# Fitting a minibinder to a GrpB family protein

How does a small protein grip a surface where oily side chains sit among polar and charged ones? Covering the oily groups is generally favorable, but any polar group stripped of water needs a new partner. The target here, a GrpB family protein from the Bacteroidota/Chlorobiota group, poses this problem along a helix and its nearby loops.

Target sequence: MLIKKYTTNWITNFIELNREIEKGLNGIECQIEHVGSTSIPNLDSKAIIDIDIIYESESEFEKIKSGLIKIGYYHNGNQGLEKREVFKRNRESSHCVLDTITHHLYVCLTNSKPLERHILMRNFLRKNDWARLKYQEMKYELAEKANQNKKLYAELKELNVNVFIDDIIEKEKTNLQRKSNTRKI

Starting binder, 70 residues: MSRDERFELQKKIAQEIAEANLKAPGGLSDKEREKKIKKLAKKYGVSEKLARKFAAFALDILSWQEVQKD

The two are predicted to dock like this:
């Protein structure tokens, strides 16, 4: 079954990954965010930890890249999304944490659209049970339609979920605008 | 406390606050979260600041950080 029930083990998985990544970054102070479905309490999903490392300059990016390479990642380009750089594990690597806990690692420019999408989606779904439950229902429906095939599920998600995600991101942007305006009054 | 001991407490506190949040209908309120963090700090013999930092891995930290920044 592609979709697993939520488990608090996904939190400890992120904590373990974060510790090892921070060691590779060796004192570089950058934000590391748990994003994607496993970062949302009580949301059933594929058991994949999605991680964004946030950089502010090209010199910061090069330092982060160098640190990640030292711990067995390679830079796999942006895969078509500007300012979201993908890093993957080398096939020959054998790290007791980084090669045991399934994860996707992204290095994103601060204030970039891909980063904004990850953060706003996560925050809205963390705060809104109705949206989380609707998204979960969509995941189970698409997994069944894909006959639990991982590649087909990913394709169906891309085709069927983006409108919903765009809508909740717009709702989250509106919520943040209201809070800012209310405080200024 | 050693770095490994601190790391194990980080995982324990994060997991316990997440489990408490899941059991509460609609999640823990801000008051309930703070009360739980204080209890965990006492339980594990760490400062409330450190317990709060550890709990951040389990909580909606952006929402919580935005409130605290004001």
């Amino acid at each position: 079954m592609l979709i697993k029930k939520y488990t608090t083990n996904w939190i400890t998985n992120f904590i373990e990954l974060n510790r090892e990544i921070e060691k590779g970054l060796n004192g570089i102070e950058c934000q590391i965010e748990h994003v994607g479905s496993t970062s949302i309490p009580n949301l059933d999903s594929k058991a994949i930890i999605d991680i964004d490392i946030i950089y502010e300059s090209e010199s910061e990016f090069e330092k982060i890249k160098s640190g990640l390479i030292k711990i067995g990642y390679y830079h796999n380009g942006n895969q078509g999304l500007e300012k979201r750089e993908v890093f993957k594990r080398n096939r020959e690597s054998s790290h007791c944490v980084l090669d045991t806990i399934t994860h996707h690692l992204y290095v994103c420019l601060t204030n970039s659209k891909p980063l904004e999408r990850h953060i706003l989606m996560r925050n809205f779904l963390r705060k809104n049970d109705w949206a989380r439950l609707k998204y979960q229902e969509m995941k189970y429906e698409l997994a069944e339609k894909a006959n639990q095939n991982k590649k087909l599920y990913a394709e169906l998600k891309e085709l069927n979920v983006n409108v919903f995600i765009d809508d909740i991101i717009e709702k989250e942007k509106t919520n943040l605008q209201r809070k800012s305006n209310t405080r200024k009054i | 406390m050693s770095r490994d001991e601190r790391f194990e407490l980080q995982k324990k506190i994060a997991q316990e606050i997440a489990e408490a949040n899941l059991k509460a209908p609609g999640g823990l309120s801000d008051k309930e979260r703070e009360k739980k963090i204080k209890k965990l700090a006492k339980k594990y013999g760490v400062s409330e600041k450190l317990a709060r930092k550890f709990a951040a891995f389990a909580l909606d930290i952006l929402s919580w950080q935005e409130v605290q920044k004001d």

All structures and effects described here come from computer prediction, not measurement, and real binding may differ. Each mutant is made from, and compared with, the template: the best design so far, initially the starting binder.

## Phe7Tyr

Phe7, in the binder's first helix, rests against target Ile15, Glu16 and Arg19. Does Phe7Tyr reduce predicted binding?

Prediction: Yes, it reduces it, and Phe7 stays. The mutant cannot be placed reliably on the target. Perhaps the added hydroxyl is costly to bury.

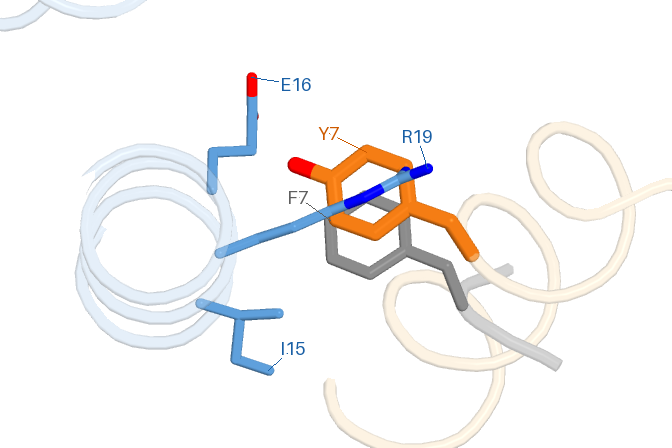
Phe7Tyr, with the old side chain gray, the new one orange, and target Ile15, Glu16 and Arg19 blue. In every panel, a dashed line is a polar contact in that particular model; the discussion ignores those that don't recur across predictions.

## Lys11Thr/Leu22Met

Binder Lys11 lies against target Thr12, Ile15 and Glu16, while binder Leu22 meets target Tyr6. Might Lys11Thr/Leu22Met make a weaker binder in the model?

Prediction: Yes, a far weaker one, and neither substitution is kept. Its placement is uncertain, and the two effects cannot be separated here.

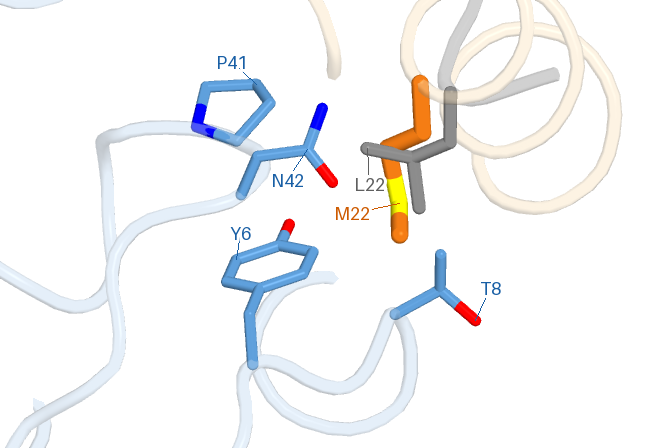
Leu22Met beside target Tyr6, Thr8, Pro41 and Asn42.

## Ile61Gln

Ile61, in the binder's third helix, only grazes target Arg126. Is the Ile61Gln mutant expected to bind more tightly than the template?

Prediction: No, about as tightly, so the template stands. Gln61 makes fuller contact with target Arg126, but more contact need not mean a better design.

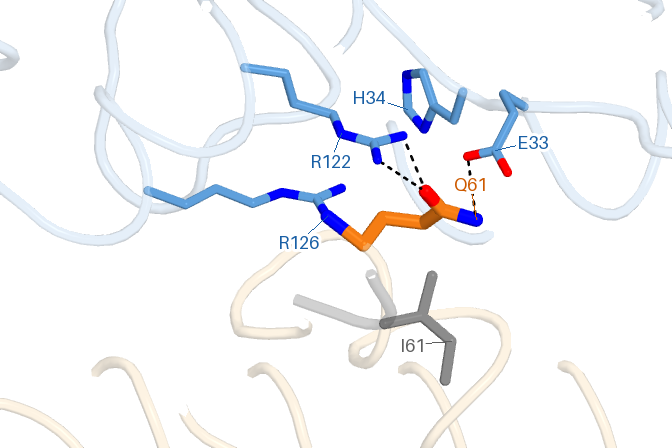
Ile61Gln with target Glu33, His34, Arg122 and Arg126.

## Gln15Ser

Gln15, in the binder's first helix, hydrogen-bonds to target Thr8 and Asn9 and leans on Thr8 and Thr12. Does Gln15Ser reduce computed binding?

Prediction: Yes, it reduces it, and serine is set aside. No dependable pose emerges. Serine can form hydrogen bonds but is probably too short to reach these partners.

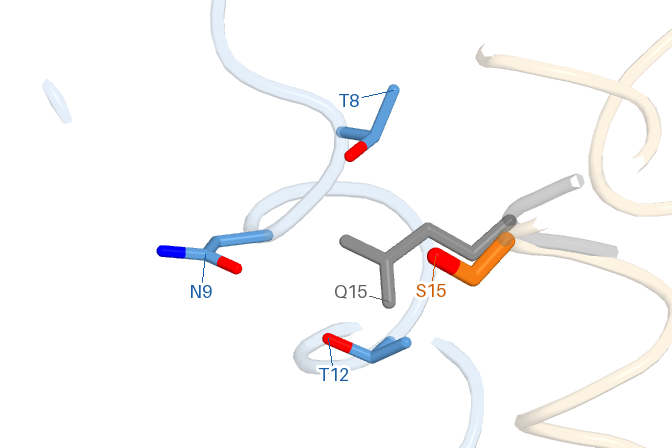
Gln15Ser near target Thr8, Asn9 and Thr12.

## Asp4Gln/Gln15Ser

Early in the first helix, binder Asp4 forms a salt bridge with target Arg19, while binder Gln15 engages target Thr8, Asn9 and Thr12. Would you expect Asp4Gln/Gln15Ser to make a weaker binder?

Prediction: Yes, a weaker binder, with no clear placement, and the template is unchanged. Gln15Ser is harmful alone, so this says little about Asp4Gln.

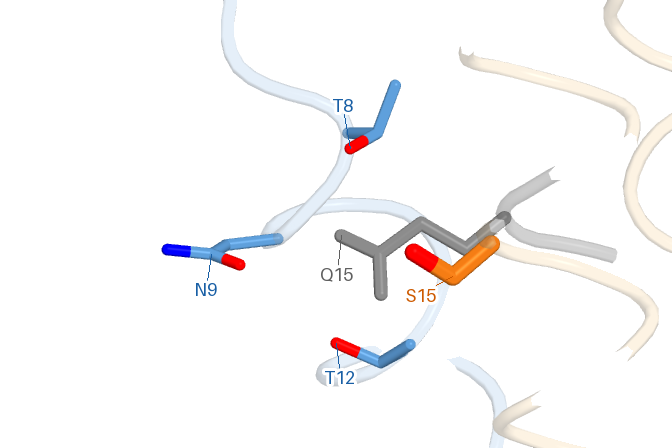
Gln15Ser in the double mutant, with target Thr8, Asn9 and Thr12.

## Gln15Lys

Binder Gln15, with its hydrogen bonds to target Thr8 and Asn9, now becomes lysine. Is the Gln15Lys mutant modelled to bind more tightly than the template?

Prediction: Yes, more tightly, and it becomes the template. The binder shifts, with Lys15 lying against target Thr8 and Thr12 and hydrogen-bonding to Asn9. A long chain ending in a hydrogen-bond donor seems to suit this polar patch, though the contacts do not explain lysine's advantage over glutamine.

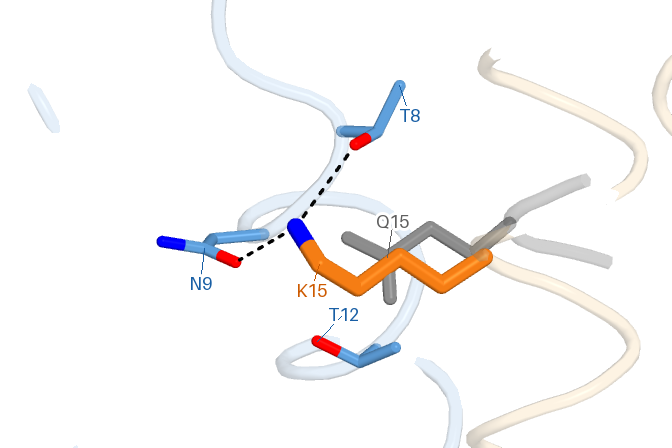
Gln15Lys beside target Thr8, Asn9 and Thr12.

## Asp4Tyr

Binder Asp4 pairs its negative charge with target Arg19. Does Asp4Tyr reduce predicted binding?

Prediction: Yes, it reduces it greatly, so Asp4 stays. Tyr4 finds no lasting partner and the binder moves, although its Phe57 gains contact with target Phe14. Losing the salt bridge is the likely cost.

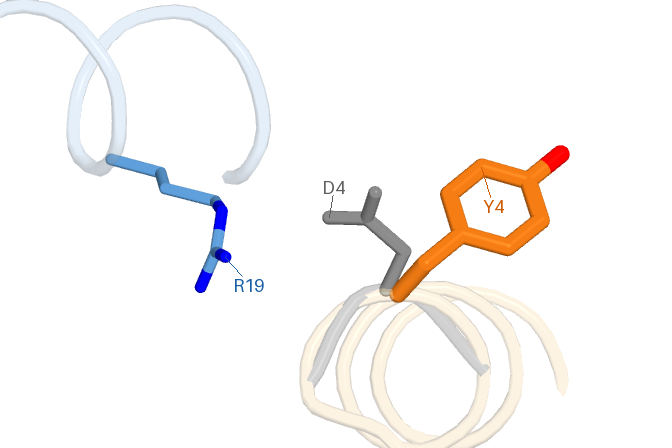
Asp4Tyr and target Arg19.

## Leu22Glu

In this template, Leu22 of the binder's first helix nestles against target loop residues Tyr6 and Pro41. Might Leu22Glu make a weaker binder in the model?

Prediction: Yes, a much weaker one, and it is dropped. No trustworthy pose results. A carboxylate is presumably a poor match for these largely nonpolar rings.

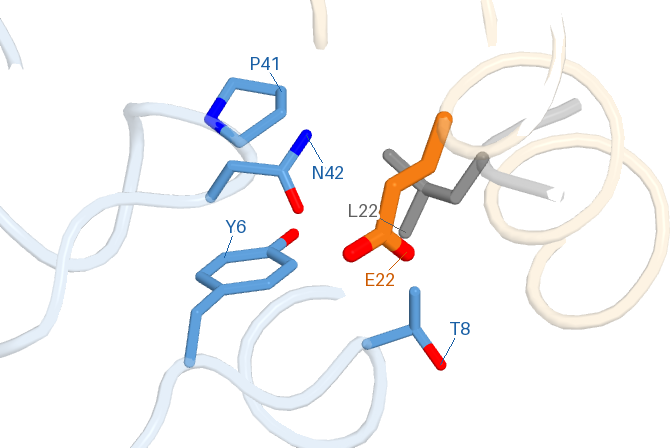
Leu22Glu with target Tyr6, Thr8, Pro41 and Asn42.

## Lys15Leu

Binder Lys15 touches target Thr8 and Thr12 and hydrogen-bonds to Asn9. Is the Lys15Leu mutant expected to bind more tightly than the template?

Prediction: No, far less tightly, and Lys15 remains. The mutant's position is unresolved. Leucine's side chain cannot hydrogen-bond, which supports the idea that this position needs both reach and a polar tip.

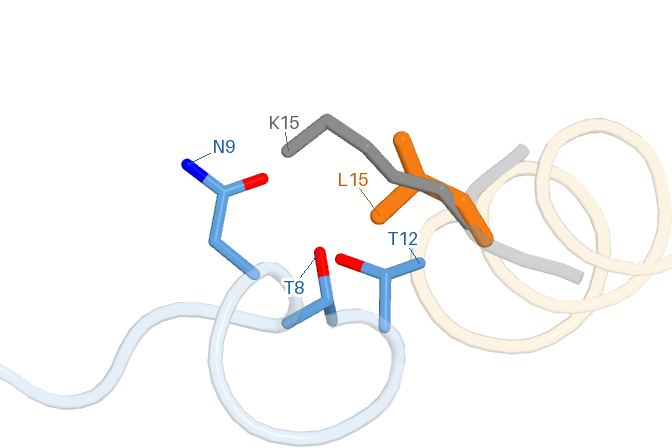
Lys15Leu near target Thr8, Asn9 and Thr12.

## Arg3Pro/Glu19Asp

In the binder's first helix, Arg3 brushes target Arg19, and Glu19 both rests on and hydrogen-bonds to target Thr8. Does Arg3Pro/Glu19Asp reduce computed binding?

Prediction: Yes, sharply, and both substitutions are discarded. Pro3 still skims target Arg19. Asp19 keeps the hydrogen bond but loses the snug fit against Thr8, which binder Leu22 now contacts. The shorter acid could be responsible, or proline could disturb the start of the helix.

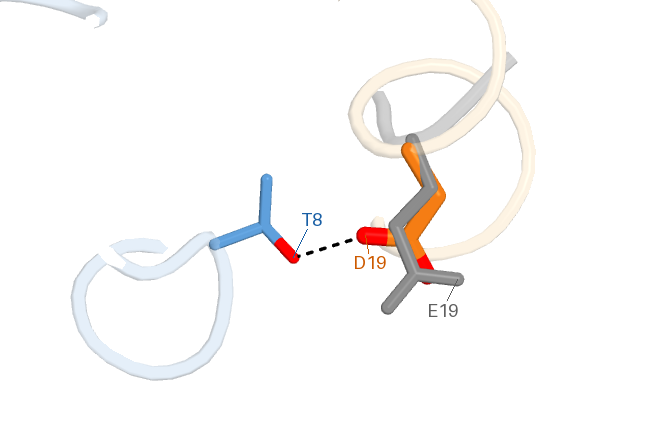
Glu19Asp beside target Thr8.

## Phe7Met

The ring of binder Phe7 covers target Ile15, Glu16 and Arg19. Would you expect Phe7Met to make a weaker binder?

Prediction: Yes, a far weaker binder, so the template holds. The model cannot settle on a placement. Methionine is nonpolar but flexible, suggesting that the flat, rigid shape of the ring matters too.

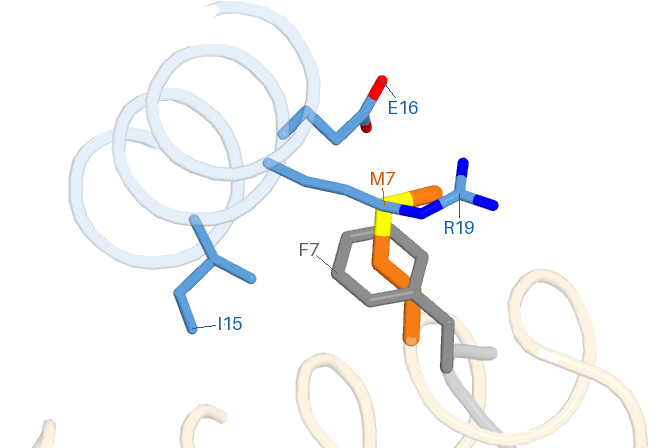
Phe7Met with target Ile15, Glu16 and Arg19.

## Ser63Gly

Ser63, in the loop after the binder's third helix, has no consistent contact with the target. Is the Ser63Gly mutant predicted to bind more tightly than the template?

Prediction: Yes, more tightly, and Gly63 joins Lys15 in the template. Gly63 only skims target Arg126, but binder Ile61 gains a backbone hydrogen bond to that arginine, and binder Leu62 settles against target Pro41. Glycine's backbone freedom may let its neighbors approach the target.

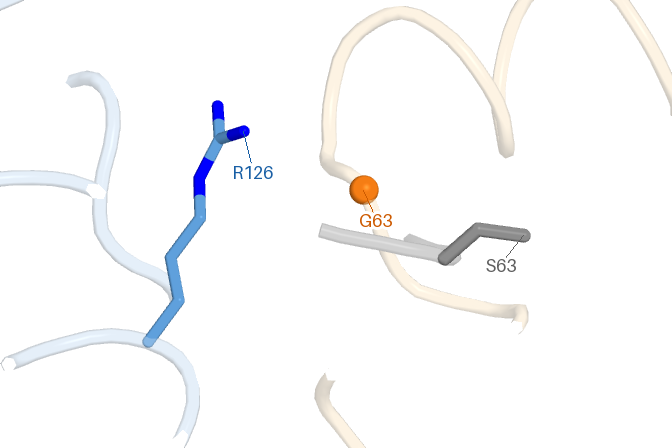
Ser63Gly near target Arg126, with the old binder laid onto the new pose.

## Phe7Leu/Leu22Ala

Binder Phe7 spans target Ile15, Glu16 and Arg19, while binder Leu22 meets target Tyr6. Does Phe7Leu/Leu22Ala reduce modelled binding?

Prediction: Yes, by a large margin, and neither substitution is kept. Leu7 retains target Ile15 and Arg19 but not Glu16, and Ala22 merely grazes target Asn42. The binder shifts: its Lys11 gains contact with target Thr12, its Lys15 loses a hydrogen bond that this template makes to target Thr8, and its Leu62 and Trp64 leave target Pro41. Either smaller side chain could be loosening the fit.

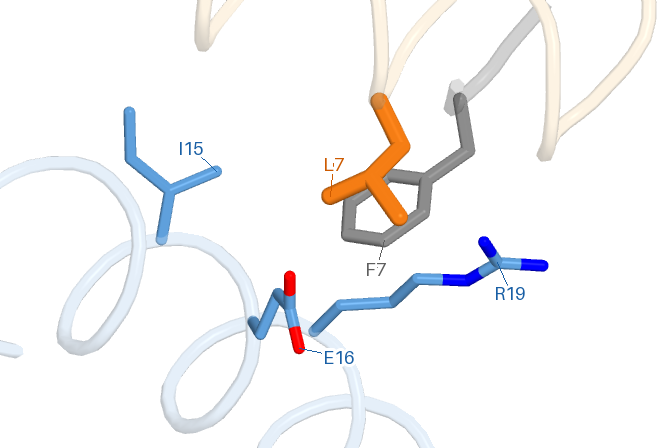
Phe7Leu beside target Ile15, Glu16 and Arg19.

## Asp70Asn

Asp70, at the binder's C-terminus, has no regular partner on the target. Might Asp70Asn make a weaker binder in the model?

Prediction: Not weaker, just about equivalent, so the template keeps Asp70. Asn70 is likewise unengaged, which is probably why removing the charge matters little.

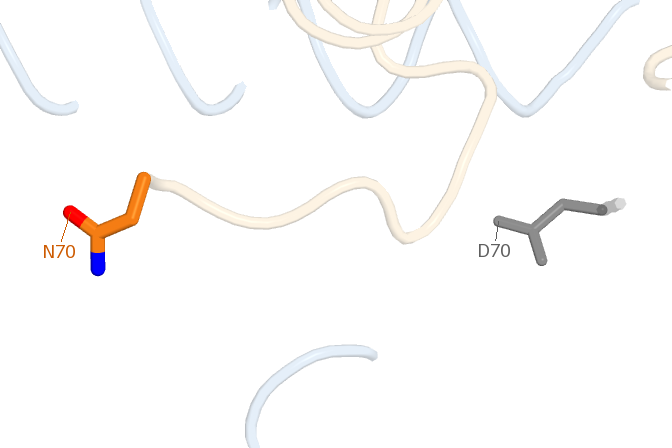
Asp70Asn, with the old binder laid onto the new pose and no target residue near enough to draw.

## Phe7Asp

Binder Phe7, lying across target Ile15, Glu16 and Arg19, now becomes an acid. Is the Phe7Asp mutant expected to bind more tightly than the template?

Prediction: No, much less tightly, and Phe7 stays. Asp7 contacts target Arg19 and forms a salt bridge with it, but binder Asp4 loses its own bridge, and binder Trp64 leaves target Pro41. The mutant apparently just swaps one ion pair for another while giving up the ring's cover of target Ile15 and Glu16.

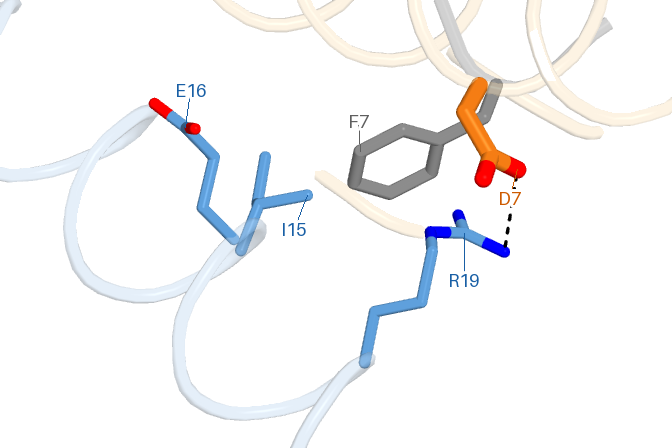
Phe7Asp near target Ile15, Glu16 and Arg19.

## Ala14Val/Ile61Gln

Ala14, in the binder's first helix, scarcely reaches target Ile15. Binder Ile61 now lies against target Phe14 and Ile15, with a backbone hydrogen bond to Arg126. Does Ala14Val/Ile61Gln reduce predicted binding?

Prediction: No, it increases it, and both substitutions enter the template. Val14 fits against target Ile15, while Gln61 contacts target Ile11 and Phe14 and keeps the backbone bond. Binder Leu22 trades target Tyr6 for Pro41, and binder Leu62 loses its contact with target Ile11 and its backbone bond to Arg126. Valine plausibly fills a gap, but it is not tested alone, and the neutral Ile61Gln result comes from an earlier template, so the credit belongs to the pair.

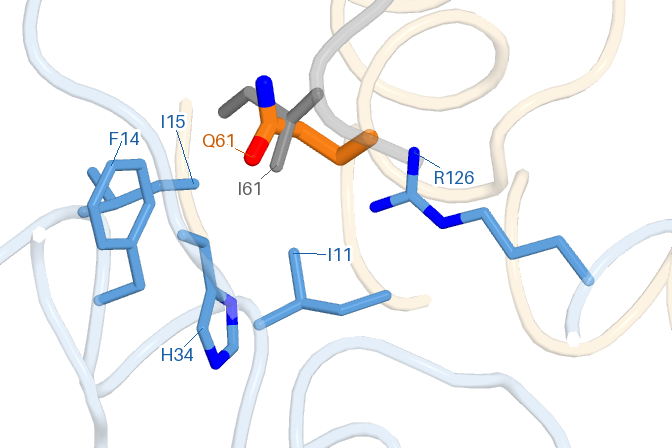
Ile61Gln with target Ile11, Phe14, Ile15, His34 and Arg126.

## Lys11Thr

Binder Lys11, in the first helix, now rests against target Glu16 and forms a salt bridge with it. Would you expect Lys11Thr to make a weaker binder?

Prediction: Yes, a far weaker binder, so Lys11 is retained. Thr11 touches target Thr12 instead, and binder Leu22 loses target Pro41. Threonine likely lacks both the reach and the charge to engage Glu16.

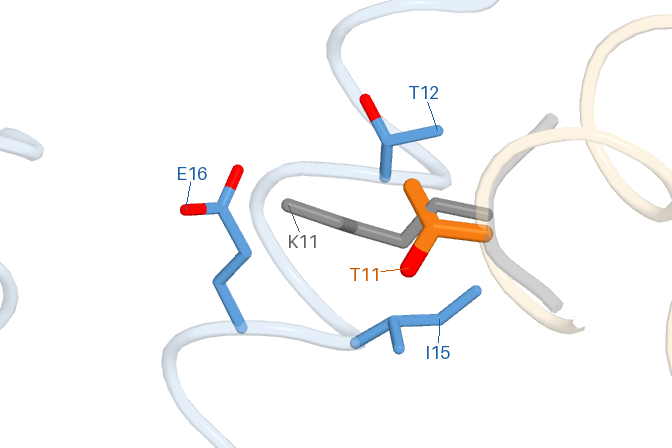
Lys11Thr beside target Thr12, Ile15 and Glu16.

## The resulting design

The best design overall carries Ala14Val/Gln15Lys/Ile61Gln/Ser63Gly. It is predicted to bind far better than the starting binder, and its interface is modelled with confidence.

Final sequence: MSRDERFELQKKIVKEIAEANLKAPGGLSDKEREKKIKKLAKKYGVSEKLARKFAAFALDQLGWQEVQKD

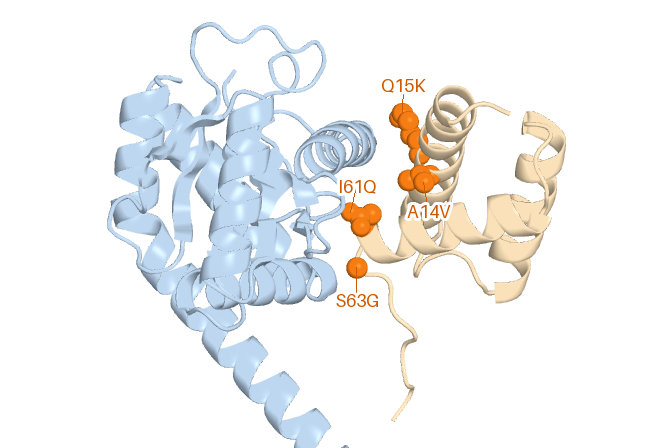
The whole final complex, with the target pale blue, the binder pale orange, and side chains that differ from the start as orange spheres.

## What this target wants from a binder

The predictions favor nonpolar cover for target Ile15, supplied by binder Phe7, Val14 and Phe57. At position 7, phenylalanine outperforms tyrosine, methionine and aspartate. Beside this patch they favor complementary charges, with binder Asp4 facing target Arg19 and binder Lys11 facing target Glu16.

Target Thr8, Asn9 and Thr12 appear best served by long polar side chains, namely lysine at binder position 15 and probably glutamate at 19. Binder Leu22 and Leu62 provide nonpolar contact with target Pro41. Glycine is favored at binder position 63, apparently helping residue 61 form its backbone hydrogen bond with target Arg126. Gln61, favored together with Val14, also covers target Ile11 and Phe14.

The predictions argue against removing either salt bridge, replacing the ring at binder position 7, putting a short or purely nonpolar side chain at 15, or placing an acid at 22.